# Variants of a nanobody against a bacterial ATPase

The target was a bacterial ATPase, possibly a single domain of it: MTIAIPIAEGRLAQHFGHCAQFAIISVDPDTKEILARTDVDAPPHQPGLLPQWLAVQGVTTVIAGGMGQRAQDIFHSEGIATLIGAPADTPERLVAAHLAGTLKLGDNVCDH

The starting nanobody, numbered sequentially along its chain, was: QVQLVESGGGLVQPGGSLRLSCAASGFSFSSSDYGFWGWFRQAPGQGLEAVAAISTRDNRTYYADSVKGRFTISRDNSKNTLYLQMNSLRAEDTAVYYCAAQVPDEDDPGRRSIYWGQGTLVTVSS

Predicted structure:
């Protein structure tokens, strides 16, 4: 299981489409242990590019603060689940909360 | 230092074929390191599009729907070279094609950075 989280200043970036980096976190699905974290530069911002970019890297889930519905649809077409409305926290805490079933999701910050 | 050098672009008629090459230096893709190696393109007045890519760890491949069945990505790790075989070319395939790789950053090896080639022009025209 591989989870991608947009990051700024060591924490989840609230706006998905303009983050400079992603934390890519590998998780053992049986033990729910974080096996590795790799921070990767985001590709140029372009509709449809980022889901393809993450899919190639084996990402199966994105945790974000906000993401437009068009972007979510593209992720889903690539087989990537989206968890929207996550708080600005460290990637490790967000992943741990998700795996424990305790991650609280708020409003999509990009809906307005 | 990481360098990617594309070659093989040019002018071709619709229905024709071209093979693009991307020679890498300054890093080897033969390791099981996390990353990808791929082709992107930009047509005049358009945004950048991912065309095809290969995971450097497990050799998974990705293709844009617009090129599936016509383009084939491959690599030769002994030559540190990525290829894009483009068949059944169409006018809408006209673009500058860029090779890009995500590899350990030269200044911070714990970070993965994106490196880009200079681009090679492919023109599909009668």
């Amino acid at each position: 299981m591989t989870i991608a989280i947009p990051i700024a200043e060591g924490r989840l970036a609230q706006h998905f489409g303009h983050c400079a980096q992603f934390a890519i976190i590998s998780v053992d699905p049986d033990t729910k242990e974080i096996l590795a974290r790799t921070d990767v530069d985001a590709p140029p911002h372009q509709p449809g590019l980022l889901p393809q970019w993450l899919a190639v890297q084996g990402v199966t889930t994105v945790i974000a603060g906000g993401m437009g519905q068009r972007a979510q649809d593209i992720f889903h077409s690539e087989g990537i689940a989206t968890l929207i409305g996550a708080p600005a926290d460290t990637p490790e805490r967000l992943v741990a909360a998700h795996l424990a079933g305790t991650l609280k999701l708020g409003d999509n910050v990009c809906d307005h | 230092q990481v360098q990617l050098v594309e070659s093989g672009g040019g002018l071709v008629q619709p229905g024709g074929s071209l093979r693009l090459s991307c020679a890498a230096s300054g890093f080897s893709f033969s390791s099981s390191d996390y990353g990808f190696w791929g082709w992107f393109r930009q047509a005049p007045g358009q945004g950048l599009e991912a065309v095809a890519a290969i995971s450097t760890r497990d050799n998974r491949t990705y293709y844009a729907d617009s090129v599936k069945g016509r383009f084939t990505i491959s690599r030769d790790n002994s030559k540190n070279t990525l290829y894009l075989q483009m068949n059944s070319l169409r006018a809408e395939d006209t673009a500058v094609y860029y090779c890009a790789a995500q590899v350990p950053d030269e200044d911070d090896p714990g970070r993965r950075s994106i490196y880009w080639g200079q681009g090679t022009l492919v023109t599909v025209s009668s």

Every structure and binding outcome here was computed by a prediction model rather than measured in a laboratory.

## p.Ser55Arg

So here was the deal with p.Ser55Arg: it was predicted to bind better than the starting design, our first reference. In the binder's CDR2, Ser55 had only grazed target Val56, whereas arginine brushed target Val56, Gln57 and Gly58. Binder Tyr62 also gained packing against target Ala55. The longer reach toward the end of this target helix probably helped, and the mutant became the reference.

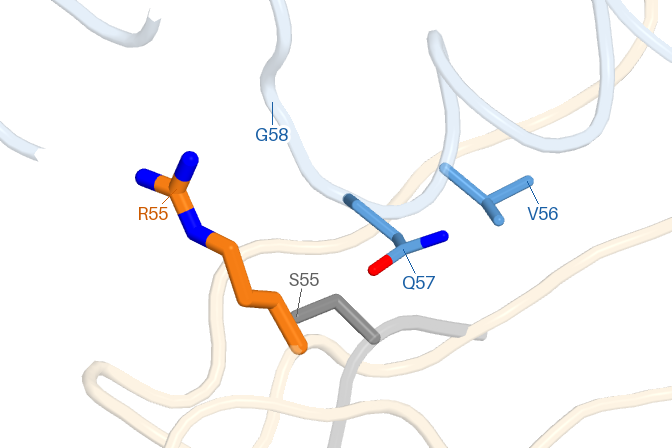
The p.Ser55Arg replacement, with the old side chain in gray, the new one in orange, and target Val56, Gln57 and Gly58 in blue. Here and below, any dashes link polar atoms that lie close in one sampled model; some don't hold up in repeat predictions, and the text doesn't count them.

## p.Tyr34Arg

After p.Tyr34Arg, the binder showed a loss in predicted affinity relative to the reference. Its Tyr34, in CDR1, had rested against target Thr38, and the mutant could not be placed with confidence. A flexible, charged chain may have been a poor substitute for an aromatic ring. Tyrosine stayed.

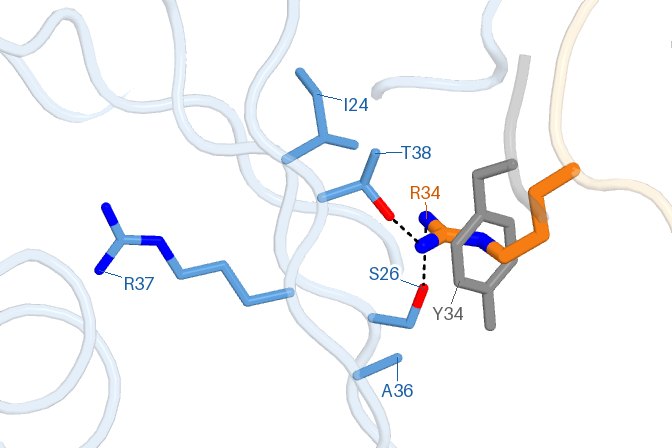
The p.Tyr34Arg replacement, with target Ile24, Arg37 and Thr38.

## p.Ala53Leu

The computed affinity of the p.Ala53Leu mutant decreased sharply. Binder Ala53, in CDR2, had set its lone methyl group against target Val56, and with leucine no reliable complex emerged. Both side chains are hydrophobic, so the likely problem was lack of room. Alanine was kept.

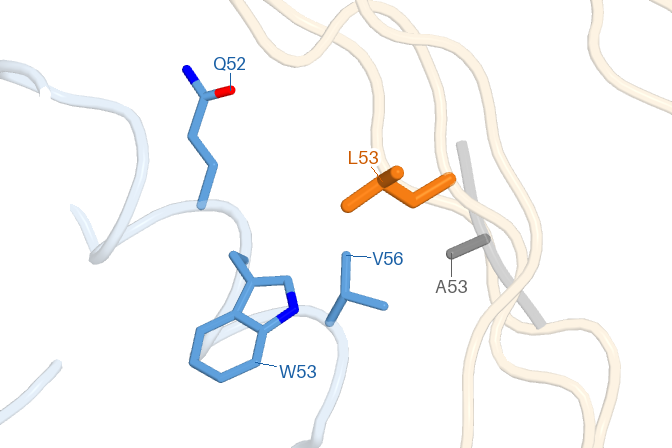
The p.Ala53Leu replacement, with target Gln52, Trp53 and Val56.

## p.Ser113Gly

It seemed from the prediction that p.Ser113Gly bound less strongly than the reference. Binder Ser113, in CDR3, had made only glancing contact with target Asp41, and the mutant's placement was uncertain. Glycine removed a hydroxyl near that acid and may also have loosened the loop, so serine remained.

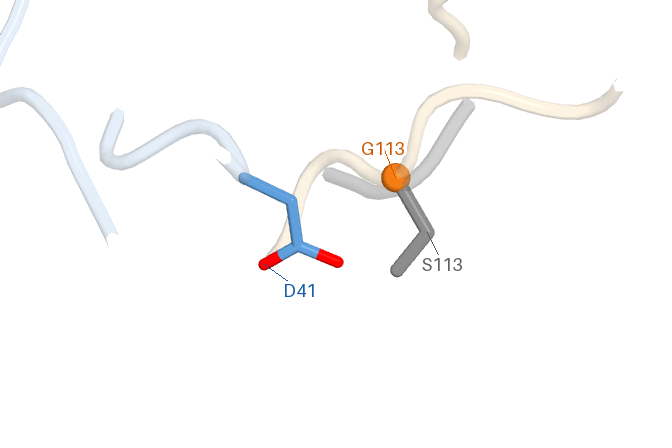
The p.Ser113Gly replacement, with target Asp41.

## p.Arg111Phe

The modelled affinity of p.Arg111Phe, compared with that of the reference, was far lower. Binder Arg111, in CDR3, had formed a salt bridge with target Asp41, while phenylalanine gave no trustworthy arrangement. A bulky, nonpolar ring presumably suited this acidic patch poorly. The replacement was dropped.

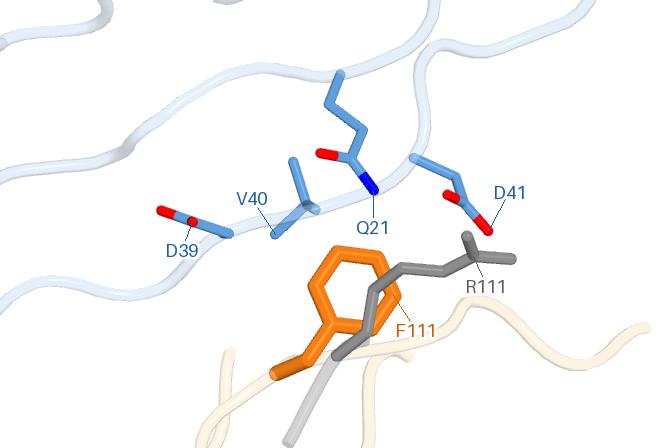
The p.Arg111Phe replacement, with target Gln21, Asp39, Val40 and Asp41.

## p.Ile114Leu

Relative to the reference, p.Ile114Leu made the nanobody an equivalent binder in the prediction. Its Ile114, in CDR3, had leaned on target Trp53, and leucine did the same. Moving the branch point of the side chain apparently mattered little to that broad ring, and the reference was unchanged.

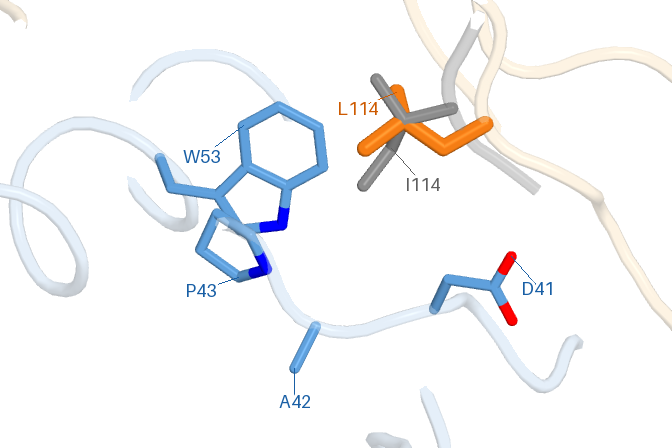
The p.Ile114Leu replacement, with target Asp41, Ala42, Pro43 and Trp53.

## p.Arg111Tyr

The story with p.Arg111Tyr was that it was predicted to bind worse than the reference. The binder again gave up the arginine that paired with target Asp41, and no dependable pose was found. Tyrosine carries a polar hydroxyl, but its rigid ring probably still fitted these surroundings badly. Arginine stayed.

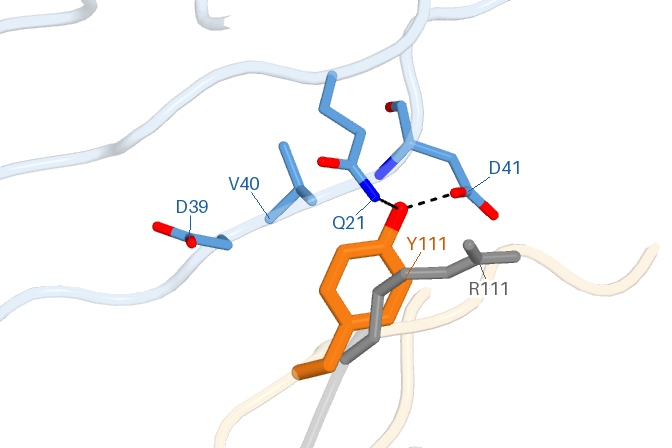
The p.Arg111Tyr replacement, with target Gln21, Asp39, Val40 and Asp41.

## p.Tyr62Arg

After p.Tyr62Arg, the binder showed a large loss in predicted affinity. Its Tyr62, in CDR2, had lain against Ala55 and Val56 on the target helix, and the mutant had no convincing binding mode. Although target Glu78 was nearby, a positive charge apparently could not make up for a ring covering those small hydrophobic residues. The reference stood.

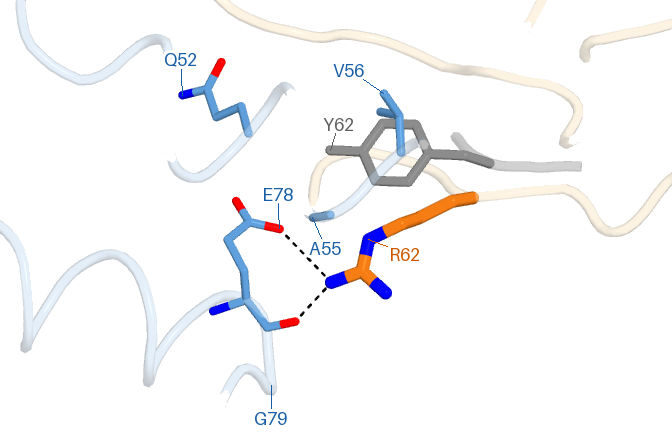
The p.Tyr62Arg replacement, with target Gln52, Ala55, Val56 and Glu78.

## p.Tyr34Phe

The computed affinity of the p.Tyr34Phe mutant was maintained. Binder Tyr34 had touched target Thr38, whereas phenylalanine made no persistent contact with the target. This suggested that neither the hydroxyl nor that contact was essential, and that the ring might instead support the binder's own loops. The replacement was not carried forward.

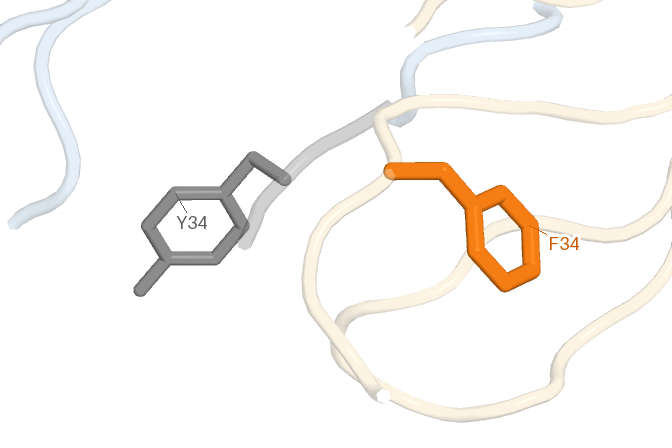
The p.Tyr34Phe replacement, with the old binder laid onto the new pose and no target residue close enough to draw.

## p.Tyr62Ser

It seemed from the model that p.Tyr62Ser bound far less strongly than the reference. Binder Tyr62 had covered target Ala55 and Val56, and with serine the complex could not be modelled reliably. Serine retained a hydroxyl but was probably much too short to supply that packing. Tyrosine was kept.

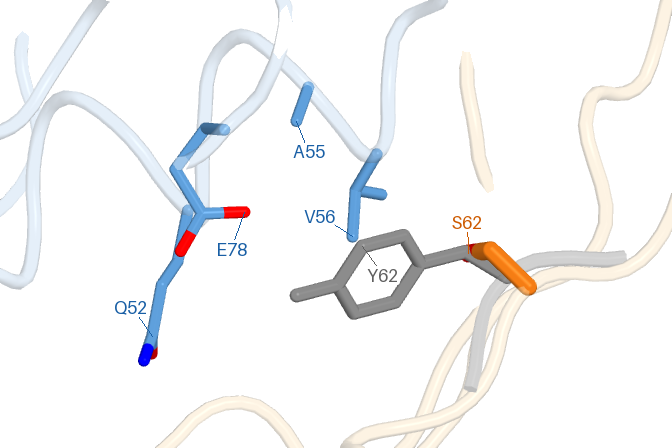
The p.Tyr62Ser replacement, with target Gln52, Ala55, Val56 and Glu78.

## p.Ala53His

The predicted affinity of p.Ala53His was far lower than that of the reference. An imidazole ring replaced the binder methyl group that had met target Val56, and the mutant's position on the target became uncertain. With both a greasy and a polar side chain faring badly here, size looked like the common cause. Alanine remained.

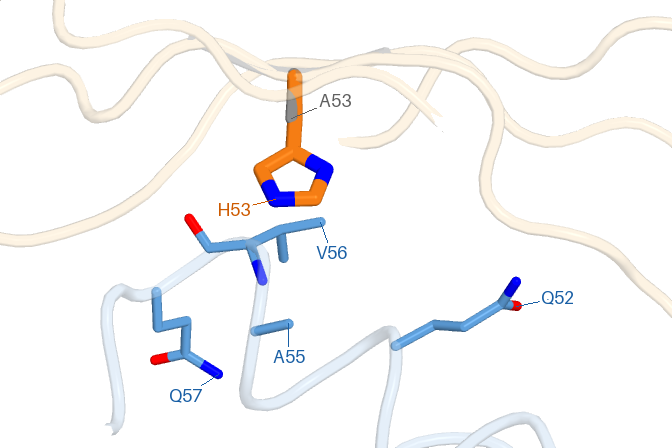
The p.Ala53His mutant laid onto the earlier design's pose, with target Gln52, Ala55, Val56 and Gln57.

## p.Arg55Phe

Relative to the reference, p.Arg55Phe gave a binder of about equal predicted strength. Binder Arg55 had skimmed target Val56, Gln57 and Gly58, but phenylalanine packed against target Leu49, Gln52, Trp53 and Val56, and the pose shifted.

Binder Phe36 lost target Trp53, Val56 and Gln57 and met target Pro43 instead, while binder Phe40 and Leu48 picked up target Pro44. In effect, one ring took over the helix from another, so gains and losses plausibly cancelled. The reference kept arginine.

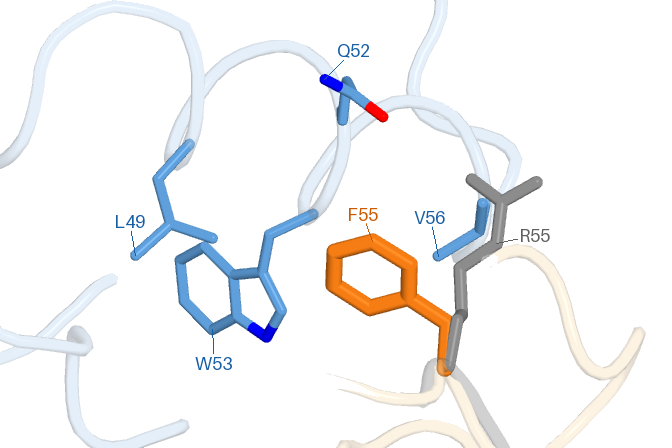
The p.Arg55Phe replacement, with the old binder laid onto the new pose and target Leu49, Gln52, Trp53 and Val56 drawn.

## p.Arg112Lys

Here was the deal with p.Arg112Lys: it was expected to bind worse than the reference. Binder Arg112, in CDR3, had lain along target Thr38 and Val40, with a hydrogen bond between its backbone and that of target Asp39. Lysine yielded no well-defined complex. Because the charge was preserved, the difference may have been in how the side chain packed on this strand. The mutant was set aside.

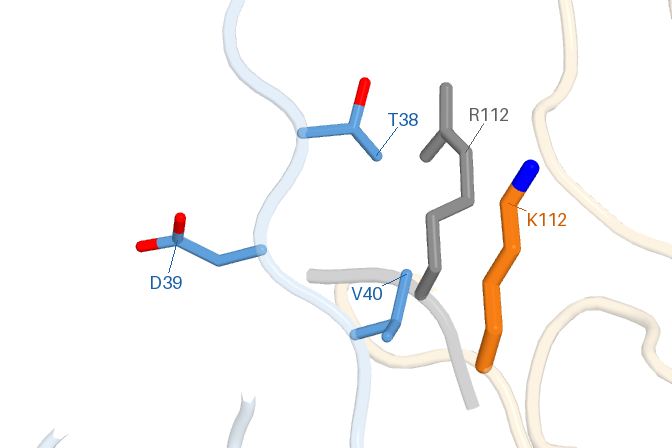
The p.Arg112Lys replacement, with target Thr38, Asp39 and Val40.

## p.Thr56Gly

After p.Thr56Gly, the binder showed a large gain in predicted affinity over the reference. Neither threonine nor glycine at this CDR2 position made a lasting target contact, but neighbouring binder Arg55 now packed properly against target Val56. The contacts alone hardly explained so large an effect, though glycine may have let the loop adopt a more favorable shape. This mutant became the reference, carrying p.Ser55Arg+p.Thr56Gly.

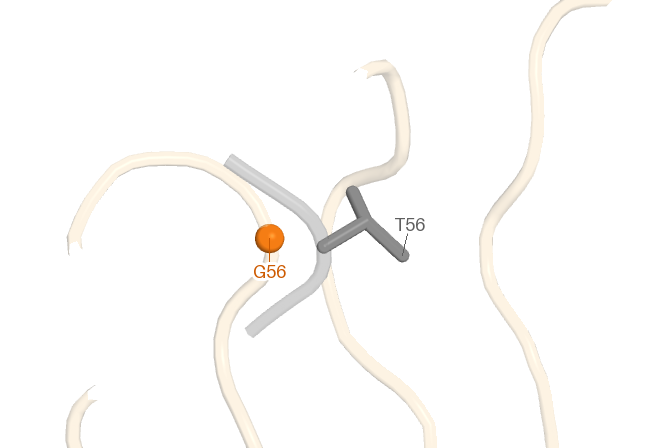
The p.Thr56Gly replacement, with no target residue near enough to be shown.

## p.Arg112Met

The modelled affinity of the p.Arg112Met mutant held level with the new reference. Like arginine, methionine packed against target Thr38 and kept the backbone hydrogen bond to target Asp39, although binder Phe40 lost touch with target Leu49. In this background, at least, positive charge appeared dispensable. The contacts did not reveal why lysine had fared worse in the earlier one. Arginine stayed.

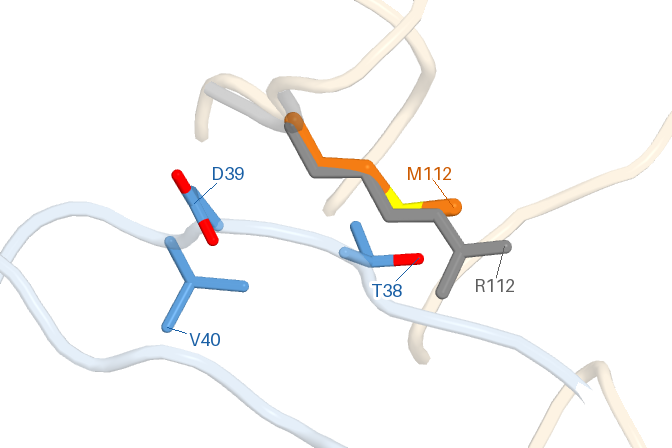
The p.Arg112Met replacement, with target Thr38, Asp39 and Val40.

## p.Tyr62Met

It seemed from the prediction that p.Tyr62Met bound much less strongly than the reference. There, binder Tyr62 both rested on target Ala55 and Val56 and hydrogen-bonded to target Glu78. The mutant could not be positioned with any certainty. Hydrophobicity alone was apparently not enough, since methionine offered neither a flat ring nor a hydroxyl. Tyrosine was again retained.

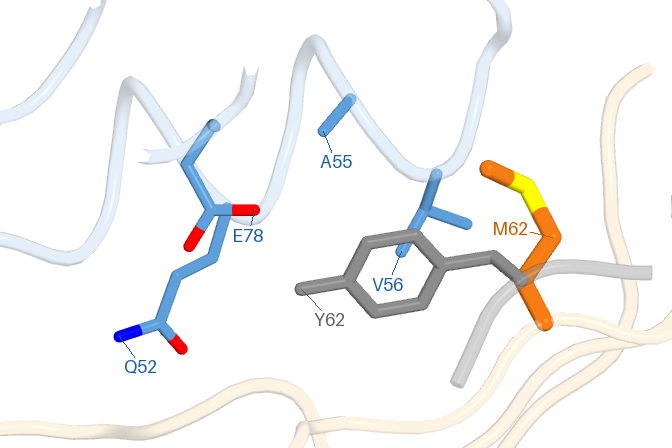
The p.Tyr62Met replacement, with target Gln52, Ala55, Val56 and Glu78.

## p.Ile114Asn

Relative to the reference, p.Ile114Asn made the nanobody a better predicted binder. Isoleucine had packed against target Trp53; asparagine kept that contact and added a hydrogen bond to the backbone of target Asp41.

Elsewhere, binder Leu48, Tyr62 and Arg112 gained packing with target Leu49, Glu78 and Val40, respectively, while binder Phe40 and Trp116 lost target Trp53. An amide can bond to a backbone as the side chains of isoleucine and leucine cannot, which probably helped secure CDR3. The mutant became the reference.

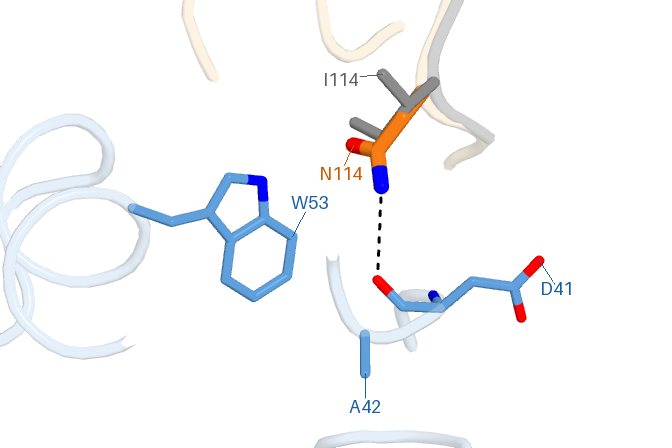
The p.Ile114Asn replacement, with target Asp41, Ala42 and Trp53.

## p.Gly110Asp

As for p.Gly110Asp, it was predicted to bind about as well as the reference. Both glycine and aspartate at this CDR3 position made a backbone-to-backbone hydrogen bond with target Asp39. That bond needed no side chain, which may explain why adding one changed so little. Glycine was kept.

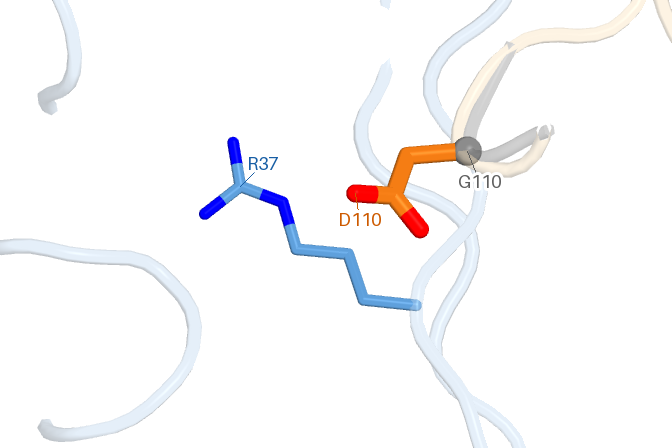
The p.Gly110Asp replacement, with target Arg37.

## p.Arg111Asn

After p.Arg111Asn, the binder showed parity with the reference in computed affinity. The salt bridge to target Asp41 gave way to a hydrogen bond with target Gln21, and binder Arg112 gained a backbone-to-backbone hydrogen bond with target Asp41. The salt bridge thus appeared replaceable by other polar contacts, which the aromatic residues had perhaps been unable to arrange. The reference did not change.

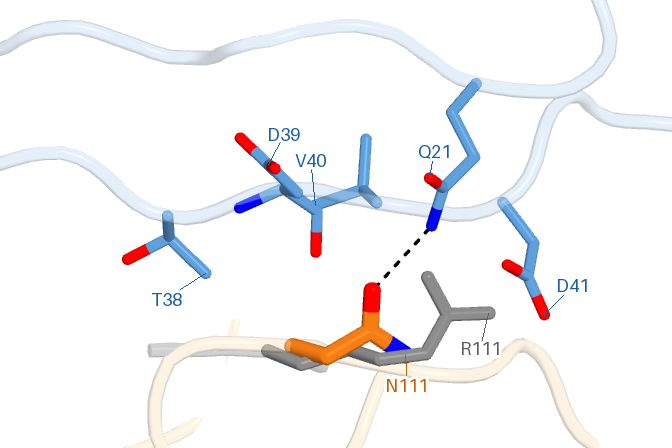
The p.Arg111Asn replacement, with target Gln21, Asp39 and Asp41.

## p.Ser55Arg+p.Thr56Gly+p.Ile114Asn

The best design overall carried these three replacements, had a confidently modelled interface, and was predicted to bind far better than the start.

Its sequence was: QVQLVESGGGLVQPGGSLRLSCAASGFSFSSSDYGFWGWFRQAPGQGLEAVAAIRGRDNRTYYADSVKGRFTISRDNSKNTLYLQMNSLRAEDTAVYYCAAQVPDEDDPGRRSNYWGQGTLVTVSS

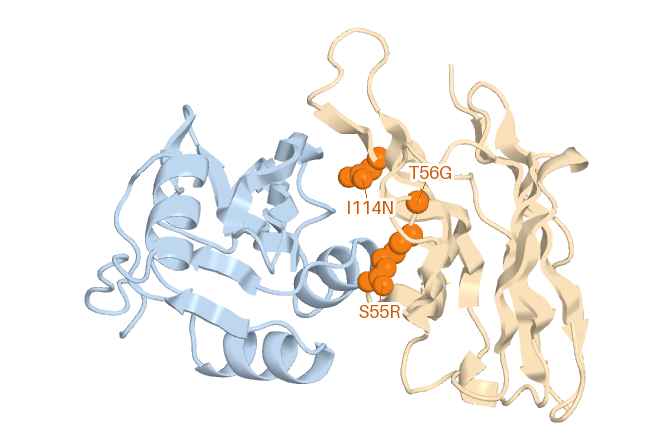
The whole final complex, with the target in pale blue, the binder in pale orange, and the side chains that differ from the start as orange spheres.

So what did this target want from a binder? The predictions favored a grip on two surfaces. The first was the target's helical face from Leu49 to Gln57, where target Val56 was surrounded by binder Phe36, Phe40, Ala53, Arg55 and Tyr62. Here they favored a tiny side chain at binder position 53 and tyrosine at 62, with its ring on the helix and a hydrogen bond to target Glu78. Larger residues suited binder position 55, and glycine was favored at 56 despite making no steady contact itself.

The second surface was the target strand from Thr38 to Asp41, held by backbone hydrogen bonds from binder positions 110 and 112. On the binder, the predictions accepted glycine or aspartate at 110, arginine or asparagine at 111, and arginine or methionine at 112. They preferred asparagine at 114, which linked the target's strand to its helix by contacting both.

What the predictions advised against in the binder, above all, was bulk at position 53, loss of the tyrosine at 62, and an aromatic ring at 111, especially phenylalanine. They also disfavored arginine in place of the ring at 34, lysine at 112 and glycine at 113.